# Design review: a nanobody against an ArsR family regulator

The target, an ArsR family transcriptional regulator from Alphaproteobacteria: MNVREMIPASGKAADLLRSLSHPQRLLVLCALGKDERSVAELRELLGIDQVPMSQQLMRLRADGLVESRRDGTTAYYRITRPEVLTVVEALHSAFCR

The starting binder, a nanobody (VHH) of 118 residues: QVQLVESGGGLVQAGGSLRLSCAASGSISSIDVMGWYRQAPGKQRDFLAVIQILGGTDYADSVKGRFTISRDNAKNTAYLQMNSLKVEDTAVYYCAAMDAAGGNELYWGQGTQVTVSS

In silico complex, binder last:
């Protein structure tokens, strides 16, 4: 792909990369992948305490990288945007295995 | 059940300072994280700063050293002290808060305009 095709999208791509540039946010995204997980599952899998997890989830939701849904008192998170899934899958394949 | 109200926005000259406030009301005993974002016309909403209930903070690189987030837990209020303001800091500034207990609900304020003139 030539660089001129990137010019109009470069800002959005850079914003995505900036959102990924935190170890705990990256781990959350890797743990989600194409799956849906509750906050409790994410905390258990990653060994992240409640308040730091809330901070990362707030950032991920505000940046549009994840969506949440509620089932009773339990919140579930998932990656729903194709371009985010593509980048996370590449990172997962390169680093998380 | 949580309402966030921002105040303190306005017009300021480049190099000046402003202090934004975000007062939380309602079911506020479960808020563990508060933060500030901004959105300039035609751009996506940008992260600025976040503060945890026990005082831990983090900042976007673009504002580190110029902006300071703080929190008065007795008043359930977060503040953003903005120093050395630049024209590129012109935006609508939004407060956000996260409810940790059980639901992890995310709340947003209505926004306050900050305009920095040269």
């Amino acid at each position: 792909m030539n660089v001129r095709e990137m010019i109009p999208a470069s800002g959005k791509a850079a914003d995505l990369l900036r959102s990924l540039s935190h170890p705990q946010r990256l781990l959350v995204l890797c743990a989600l992948g194409k799956d849906e997980r509750s906050v409790a599952e994410l905390r258990e899998l990653l060994g992240i305490d409640q308040v730091p997890m809330s901070q990362q989830l707030m950032r991920l939701r505000a940046d549009g990288l994840v969506e949440s849904r509620r089932d009773g008192t339990t919140a579930y998170y998932r990656i729903t945007r194709p371009e985010v899934l593509t980048v996370v899958e590449a990172l997962h394949s390169a680093f998380c295995r | 059940q949580v309402q966030l109200v921002e105040s303190g926005g306005g017009l300021v000259q480049a190099g000046g300072s402003l202090r934004l406030s975000c007062a939380a009301s309602g079911s506020i005993s479960s808020i563990d994280v508060m933060g500030w974002y901004r959105q300039a016309p035609g751009k996506q909403r940008d992260f600025l700063a976040v503060i945890q209930i026990l005082g831990g903070t983090d900042y976007a690189d673009s504002v580190k050293g110029r902006f300071t987030i703080s929190r008065d837990n007795a008043k359930n209020t977060a503040y953003l002290q903005m120093n050395s303001l630049k024209v590129e800091d012109t935006a609508v500034y939004y407060c956000a808060a996260m409810d940790a207990a059980g639901g992890n609900e995310l709340y947003w304020g209505q926004g306050t305009q900050v305009t920095v003139s040269s």

The site lay mainly on the target's helices, at Val39 and from Gln50 to Asp63, and extended onto strands carrying Arg70, Ala75 and Tyr77. The nanobody met it with all three CDR loops and several framework residues. Numbering is sequential along each chain and follows no antibody scheme. All structures and binding outcomes here were computed, not measured.

## Round 1: G35K

G35K put lysine in place of the binder's CDR1 Gly35, which only grazed target Met58. All told, the variant was predicted to bind far more weakly than the starting design. It had no reliable pose, possibly because a long, charged side chain could not fit beside the methionine. The starting sequence remained the working design.

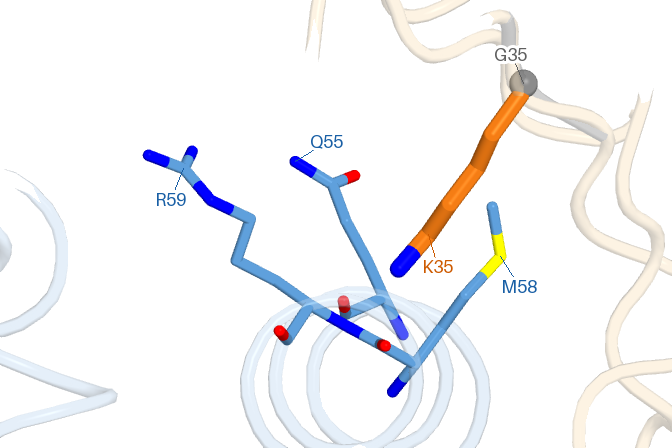
G35K overlaid on the earlier pose near target Gln55, Met58 and Arg59, with the old side chain gray, the new one orange and target residues blue. Throughout, dashed lines are the polar contacts of just the one model drawn; the description keeps to bonds found in a majority of the models.

## Round 2: D32T and D58T

Two binder aspartates became threonine: Asp32 in CDR1, which rested on target Val51 and hydrogen-bonded to Ser54, and Asp58 in CDR2, which brushed target Gln55. The variant's affinity was estimated to be far lower than the working design's. No dependable pose emerged to explain the loss, and both edits were dropped.

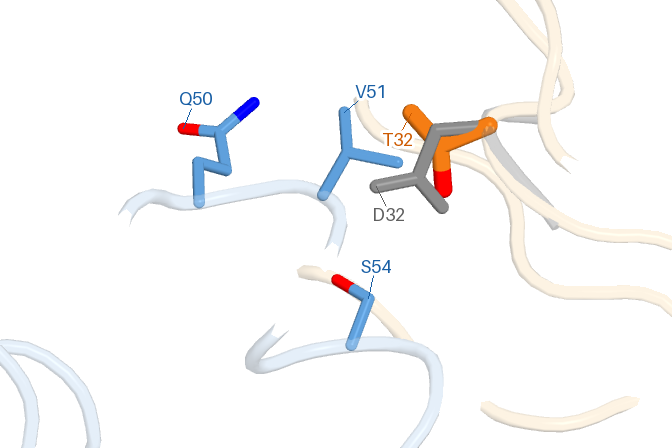
D32T overlaid on the earlier pose, with target Gln50, Val51 and Ser54.

## Round 3: A96L and L106Q

Both edits fell in the binder's CDR3, where Ala96 touched target Met58 and Leu106 lay against target Met58 and Arg61. In a word, the prediction was worse. The variant could not be placed with confidence and was set aside. Crowding at 96 or added polarity at 106 could have disturbed the packing around the methionine.

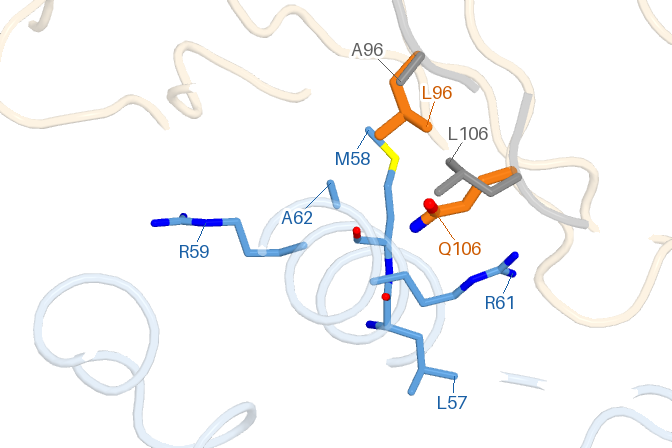
L106Q and A96L overlaid on the earlier pose, with target Met58, Arg61 and Ala62.

## Round 4: V33Y and G103A

V33Y enlarged the binder's CDR1 Val33, which sat against target Ser54, Gln55 and Met58. G103A added a methyl group to a CDR3 glycine that skimmed target Arg70, Thr73 and Ala75. Together they sharply lowered predicted affinity and were discarded. The pose was uncertain, though an oversized ring or a less flexible loop could have been responsible.

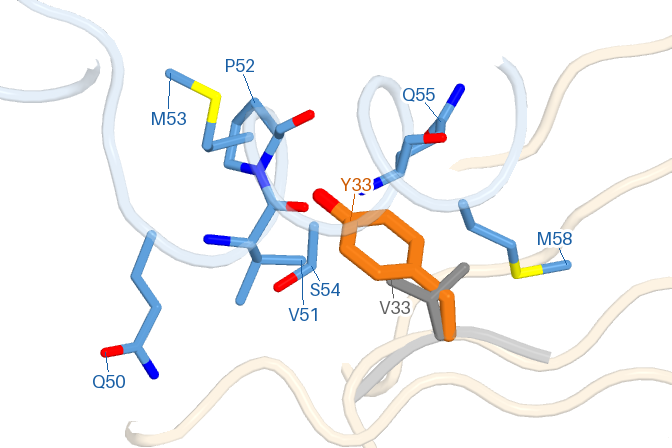
V33Y overlaid on the earlier pose, with target Ser54, Gln55 and Met58.

## Round 5: G102A and N104D

In the binder's CDR3, Gly102 had no lasting target contact, while Asn104 touched target Val39 and made a backbone hydrogen bond to Arg61. With alanine and aspartate in their places, the modelled variant seemed to bind much less strongly than the working design. It lacked a trustworthy pose and was dropped. A charge beside the target's nonpolar Val39 was one possible cause.

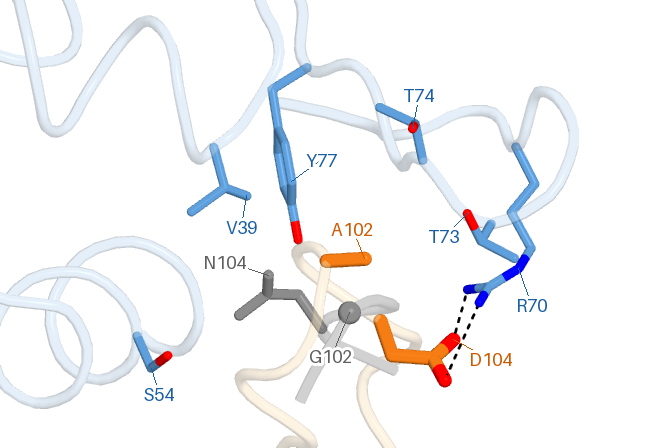
N104D and G102A, with target Val39, Ser54, Arg70 and Tyr77.

## Round 6: L106M

L106M changed only the binder's CDR3 leucine that lay against target Met58 and Arg61. Set against the working design, the variant was a far weaker predicted binder. No convincing pose was found, and leucine stayed. Since methionine is also nonpolar, the position probably depended on leucine's branched shape.

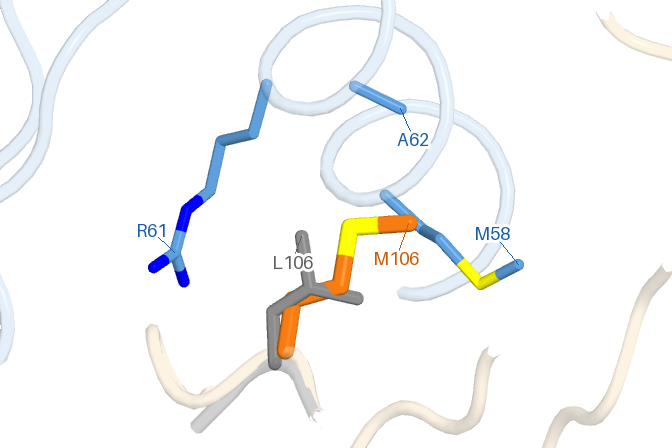
L106M overlaid on the earlier pose, with target Met58, Arg61 and Ala62.

## Round 7: D32L and E105I

These edits made two acidic binder residues nonpolar. Asp32 in CDR1 had touched target Val51 and hydrogen-bonded to Ser54, and Glu105 in CDR3 had formed a salt bridge with target Arg70. All told, the variant was predicted to bind more strongly, and it became the working design.

Leu32 packed against target Gln50, Val51 and Ser54, and Ile105 against target Arg70, while binder Asn104 lost its backbone bond to target Arg61. The new packing apparently outweighed the lost polar bonds, perhaps because nonpolar groups shed water more cheaply than carboxylates. This round did not separate the two edits.

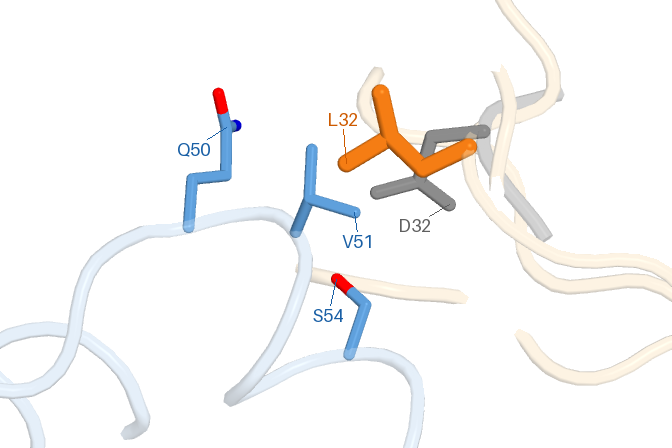
D32L, with target Gln50, Val51 and Ser54.

## Round 8: V50S and I105L

V50S shrank the binder's CDR2 Val50, which leaned on target Gln55, and I105L reshaped the CDR3 residue against target Arg70. Affinity was estimated to be far below the working design's, and neither edit was kept. The pose was unresolved. Serine may have offered too little nonpolar surface, but the altered branching at 105 could also have mattered.

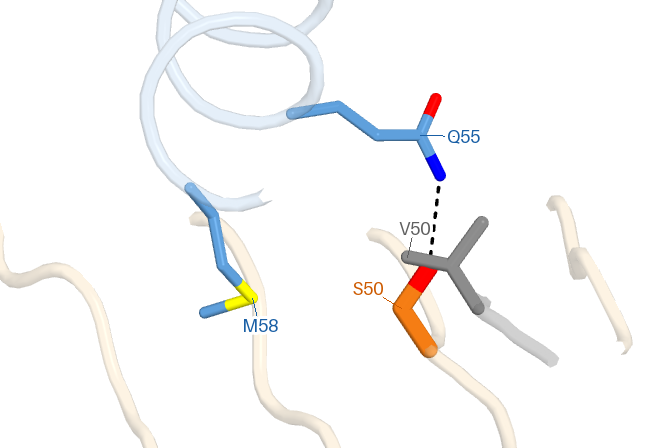
V50S, with target Gln55 and Met58.

## Round 9: D58Y and I105Q

D58Y put an aromatic ring where binder Asp58 brushed target Gln55, and I105Q put an amide where binder Ile105 met target Arg70. Summed up briefly, the prediction was far worse. Without a reliable pose, the contacts offered no explanation, and the pair was dropped.

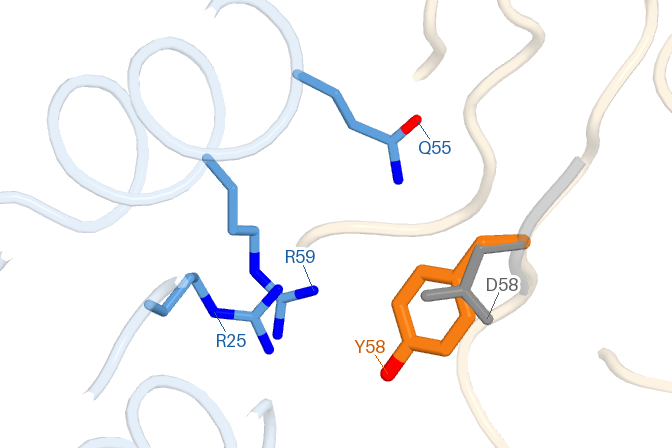
D58Y overlaid on the earlier pose, with target Arg25, Gln55 and Arg59.

## Round 10: A96V

A96V modestly enlarged the binder's CDR3 Ala96, which in the working design scarcely reached target Met58. The edit raised predicted affinity and was carried forward. Val96 now packed against that methionine, probably filling spare room. Elsewhere, binder Tyr37 gained a hydrogen bond to target Asp63, and binder Leu32 lost its packing with target Val51.

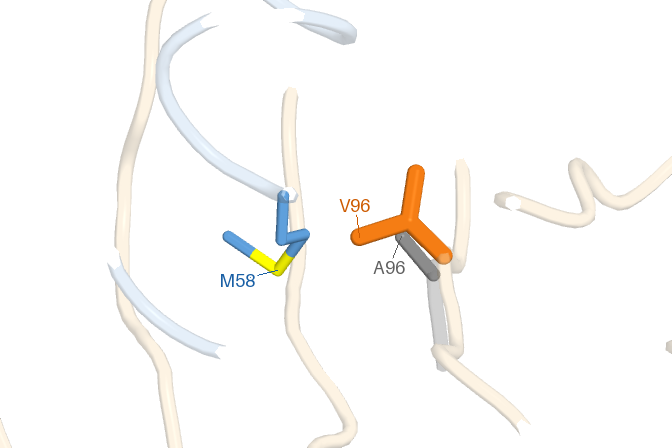
A96V, with target Met58.

## Round 11: L54N and N104L

The binder's CDR2 Leu54 had no consistent target contact. Its CDR3 Asn104 by now touched target Val39, hydrogen-bonded to Ser54 and made a backbone bond to Tyr77. With L54N and N104L, the modelled variant seemed to bind more strongly, and both edits joined the working design.

Asn54 only grazed target Val51. Leu104 kept the backbone bond and packed against target Val39 and Ser54, while binder Phe47 gained contact with target Met58. Leucine plausibly suited the surface beside Val39, though neither edit was tested alone.

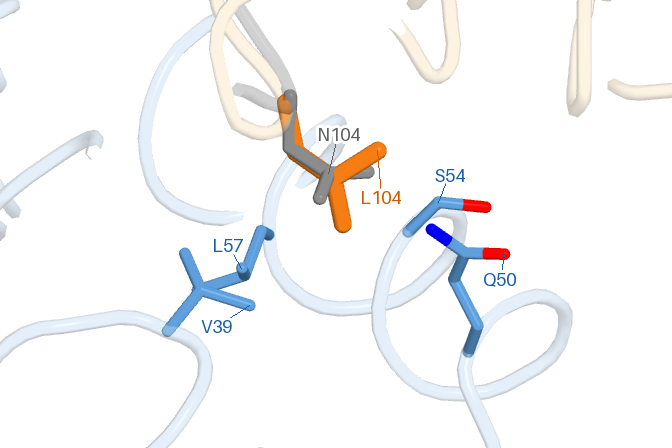
N104L, with target Val39, Gln50, Ser54 and Leu57.

## Round 12: I105E

I105E restored glutamate where binder Ile105 lay against target Arg70 and Ala75. Set against the working design, the variant was a roughly equivalent predicted binder, so isoleucine stayed.

The salt bridge to target Arg70 returned, while binder Phe47 and Leu106 lost packing with target Met58 and Ala62, respectively. Charge pairing and packing appeared to trade evenly. This hinted that D32L had driven the gain in round 7, although the background had since changed.

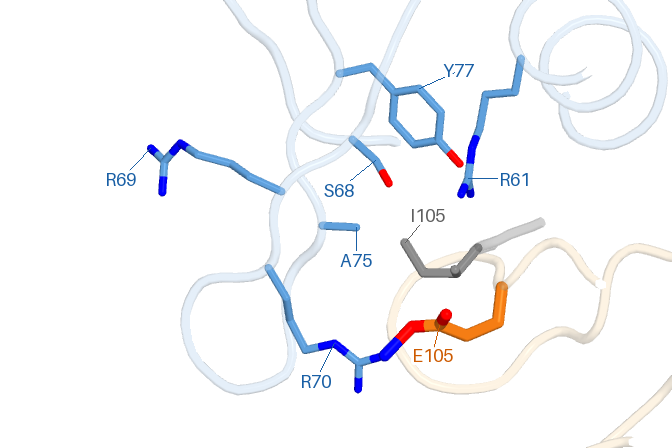
I105E, with target Arg70, Ala75 and Tyr77.

## Round 13: M98N and G102L

M98N shortened the binder's CDR3 Met98, which spanned target Ser54, Leu57 and Met58. G102L enlarged a glycine that skimmed target Arg70 and Thr73 to Ala75. All told, the variant was expected to bind more weakly, and it was not kept.

Asn98 hydrogen-bonded to the side chain and backbone of target Ser54, and Leu102 only brushed target Arg70. Binder Phe47 came away from target Met58, and binder Ile105 from target Ala75. The new bonds probably did not repay the lost nonpolar contact, though G102L may have contributed.

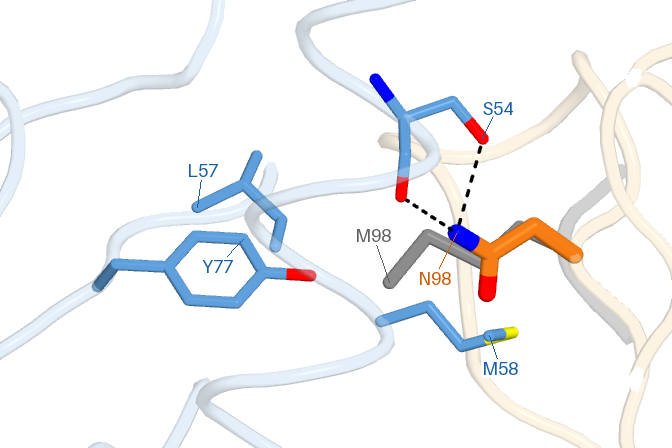
M98N, with target Ser54, Leu57, Met58 and Tyr77.

## Round 14: D58Y

D58Y was tried alone, replacing the binder's CDR2 aspartate that lightly touched target Gln55. Affinity was estimated to be far lower than the working design's, and aspartate stayed. No dependable pose emerged, and so faint a contact did not explain the loss. Tyrosine might therefore have accounted for round 9 without any harm from I105Q.

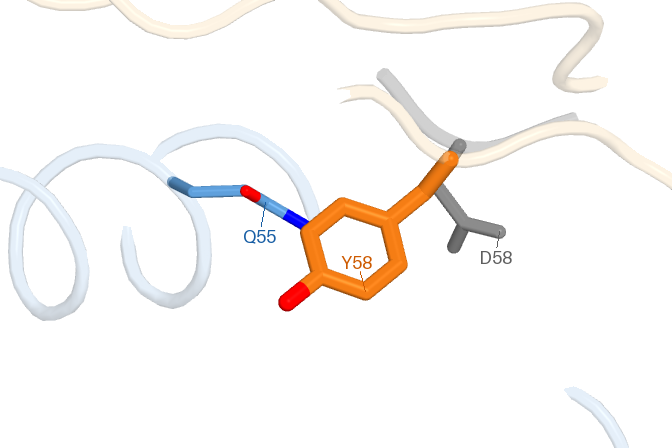
D58Y, with target Gln55.

## Round 15: L32N and Q52I

The binder's CDR1 Leu32 lay against target Gln50 and Ser54, and its CDR2 Gln52 touched target Val51 and hydrogen-bonded to Gln55. With asparagine and isoleucine there, the prediction was, in short, far worse.

Asn32 hydrogen-bonded to target Ser54, while Ile52 packed against target Val51 and Gln55 with no hydrogen bond. Binder Phe47, Leu104 and Ile105 lost packing with target Met58, Ser54 and Ala75, respectively. Either reversal of polarity could have loosened the wider fit, and both edits were dropped.

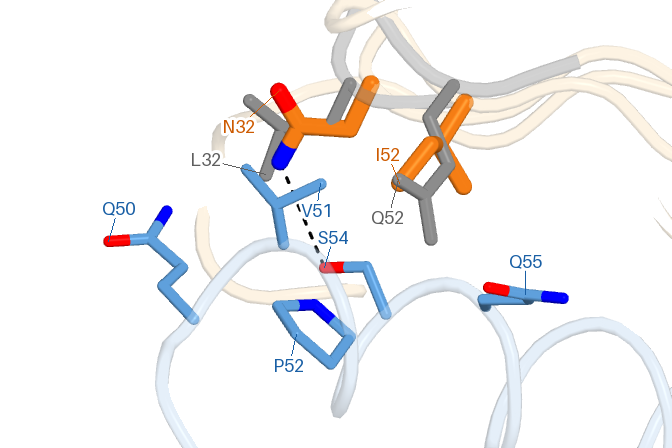
L32N and Q52I, with target Gln50, Val51, Ser54 and Gln55.

## Round 16: V33A and D58Q

V33A trimmed the binder valine seated against target Ser54, Gln55 and Met58, and D58Q replaced the aspartate near target Gln55. The pair greatly lowered predicted affinity and was discarded.

Ala33 hardly reached valine's former partners, although Gln58 gained a hydrogen bond to target Gln55. Binder Phe47 and Ile105 again lost target Met58 and Ala75. A gap at 33 was a plausible cause, but losing Asp58 could also have been costly.

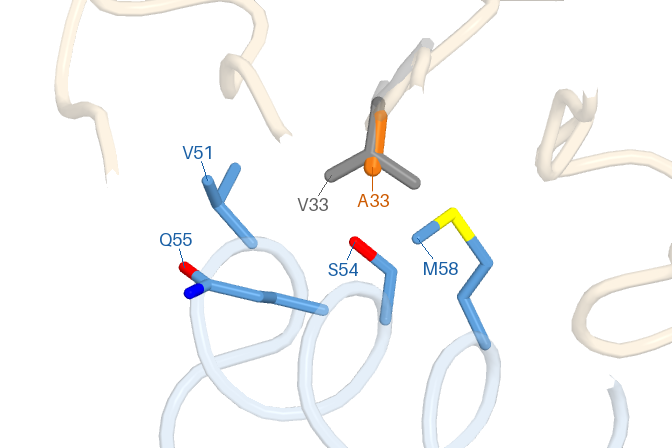
V33A, with target Val51, Ser54, Gln55 and Met58.

## Round 17: V50Y and L104F

Aromatic residues replaced binder Val50, which now touched target Gln55 and Met58, and binder Leu104, which touched target Val39 and Ser54 and made a backbone bond to Tyr77. The modelled variant seemed to bind less strongly, leaving the working design unchanged.

Both positions kept their partners, Phe104 added target Gln50, Met53 and Leu57, and binder Gly102 gained a backbone bond to target Arg70. However, binder Phe47, Met98 and Ile105 lost packing with target Met58, Ser54 and Ala75, respectively. The extra bulk may have displaced neighbouring contacts.

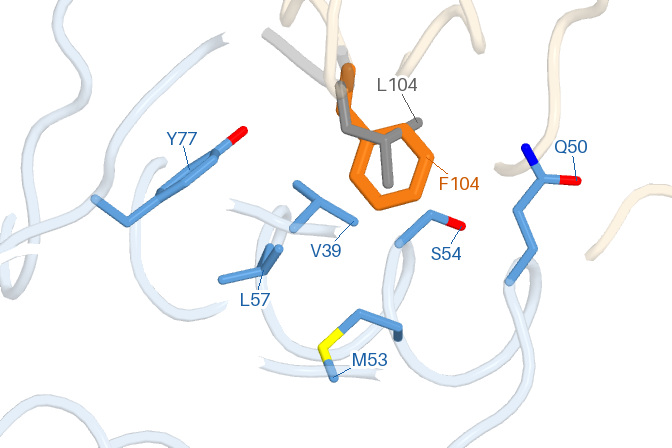
L104F, with target Val39, Gln50, Met53, Ser54, Leu57 and Tyr77.

## Round 18: V33H and G102N

V33H replaced the binder valine against target Ser54, Gln55 and Met58, and G102N the glycine skimming target Arg70 and Thr73 to Ala75. Set against the working design, the variant was a far weaker predicted binder and was not kept.

His33 retained those partners, added target Val51, and hydrogen-bonded to target Ser54 and the backbone of Val51 and Gln55. Asn102 only grazed target Arg70. Binder Leu32 lost target Gln50 and Ser54, and binder Phe47 lost target Met58. Histidine may have made its contacts at its neighbours' expense, though its effect was not isolated.

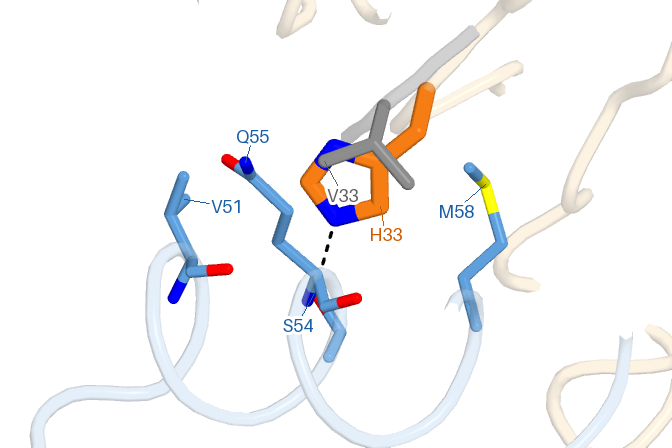
V33H, with target Val51, Ser54, Gln55 and Met58.

## The final design

The best design came from round 11 and carried D32L, L54N, A96V, N104L and E105I. It had a confidently modelled interface and was predicted to bind far better than the start.

Its sequence: QVQLVESGGGLVQAGGSLRLSCAASGSISSILVMGWYRQAPGKQRDFLAVIQINGGTDYADSVKGRFTISRDNAKNTAYLQMNSLKVEDTAVYYCVAMDAAGGLILYWGQGTQVTVSS

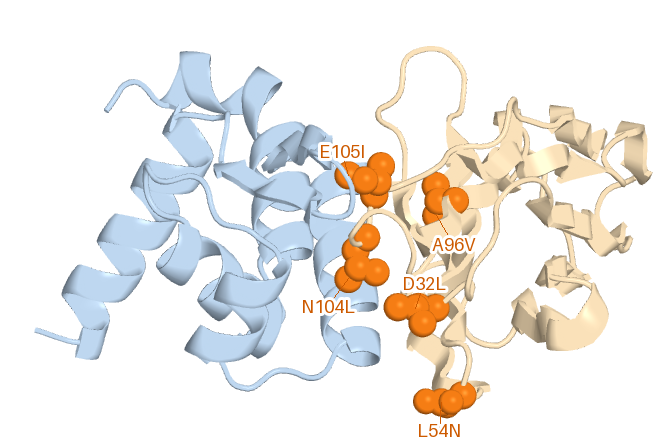
The whole final complex, with the target pale blue, the binder pale orange and side chains that differ from the start as orange spheres.

## What this target wants from a binder

The predictions favored closely fitted nonpolar side chains around target Met58, supplied by binder Val33, Phe47, Val50, Val96, Met98 and Leu106. Single edits gave the clearest evidence: valine over alanine at 96, and leucine over methionine at 106. Nearby, binder Tyr37 and Trp108 covered target Ala62.

Paired edits pointed to leucine at binder positions 32 and 104, both against target Ser54. The favored interface also held hydrogen bonds from binder Gln52 to target Gln55 and from binder Tyr37 to target Asp63. Facing target Arg70, position 105 accepted isoleucine or glutamate about equally.

The predictions argued against lysine at binder position 35 and tyrosine at 58, and every variant that replaced Asp58 fared poorly. With less certainty, because the edits came in pairs, they disfavored resizing binder Val33 or Val50, making 98 or 106 polar, putting aspartate or phenylalanine at 104, and replacing Gly102 or Gly103. Extra hydrogen bonds or larger rings brought no predicted gain in variants that lost the packing of binder Phe47 against target Met58.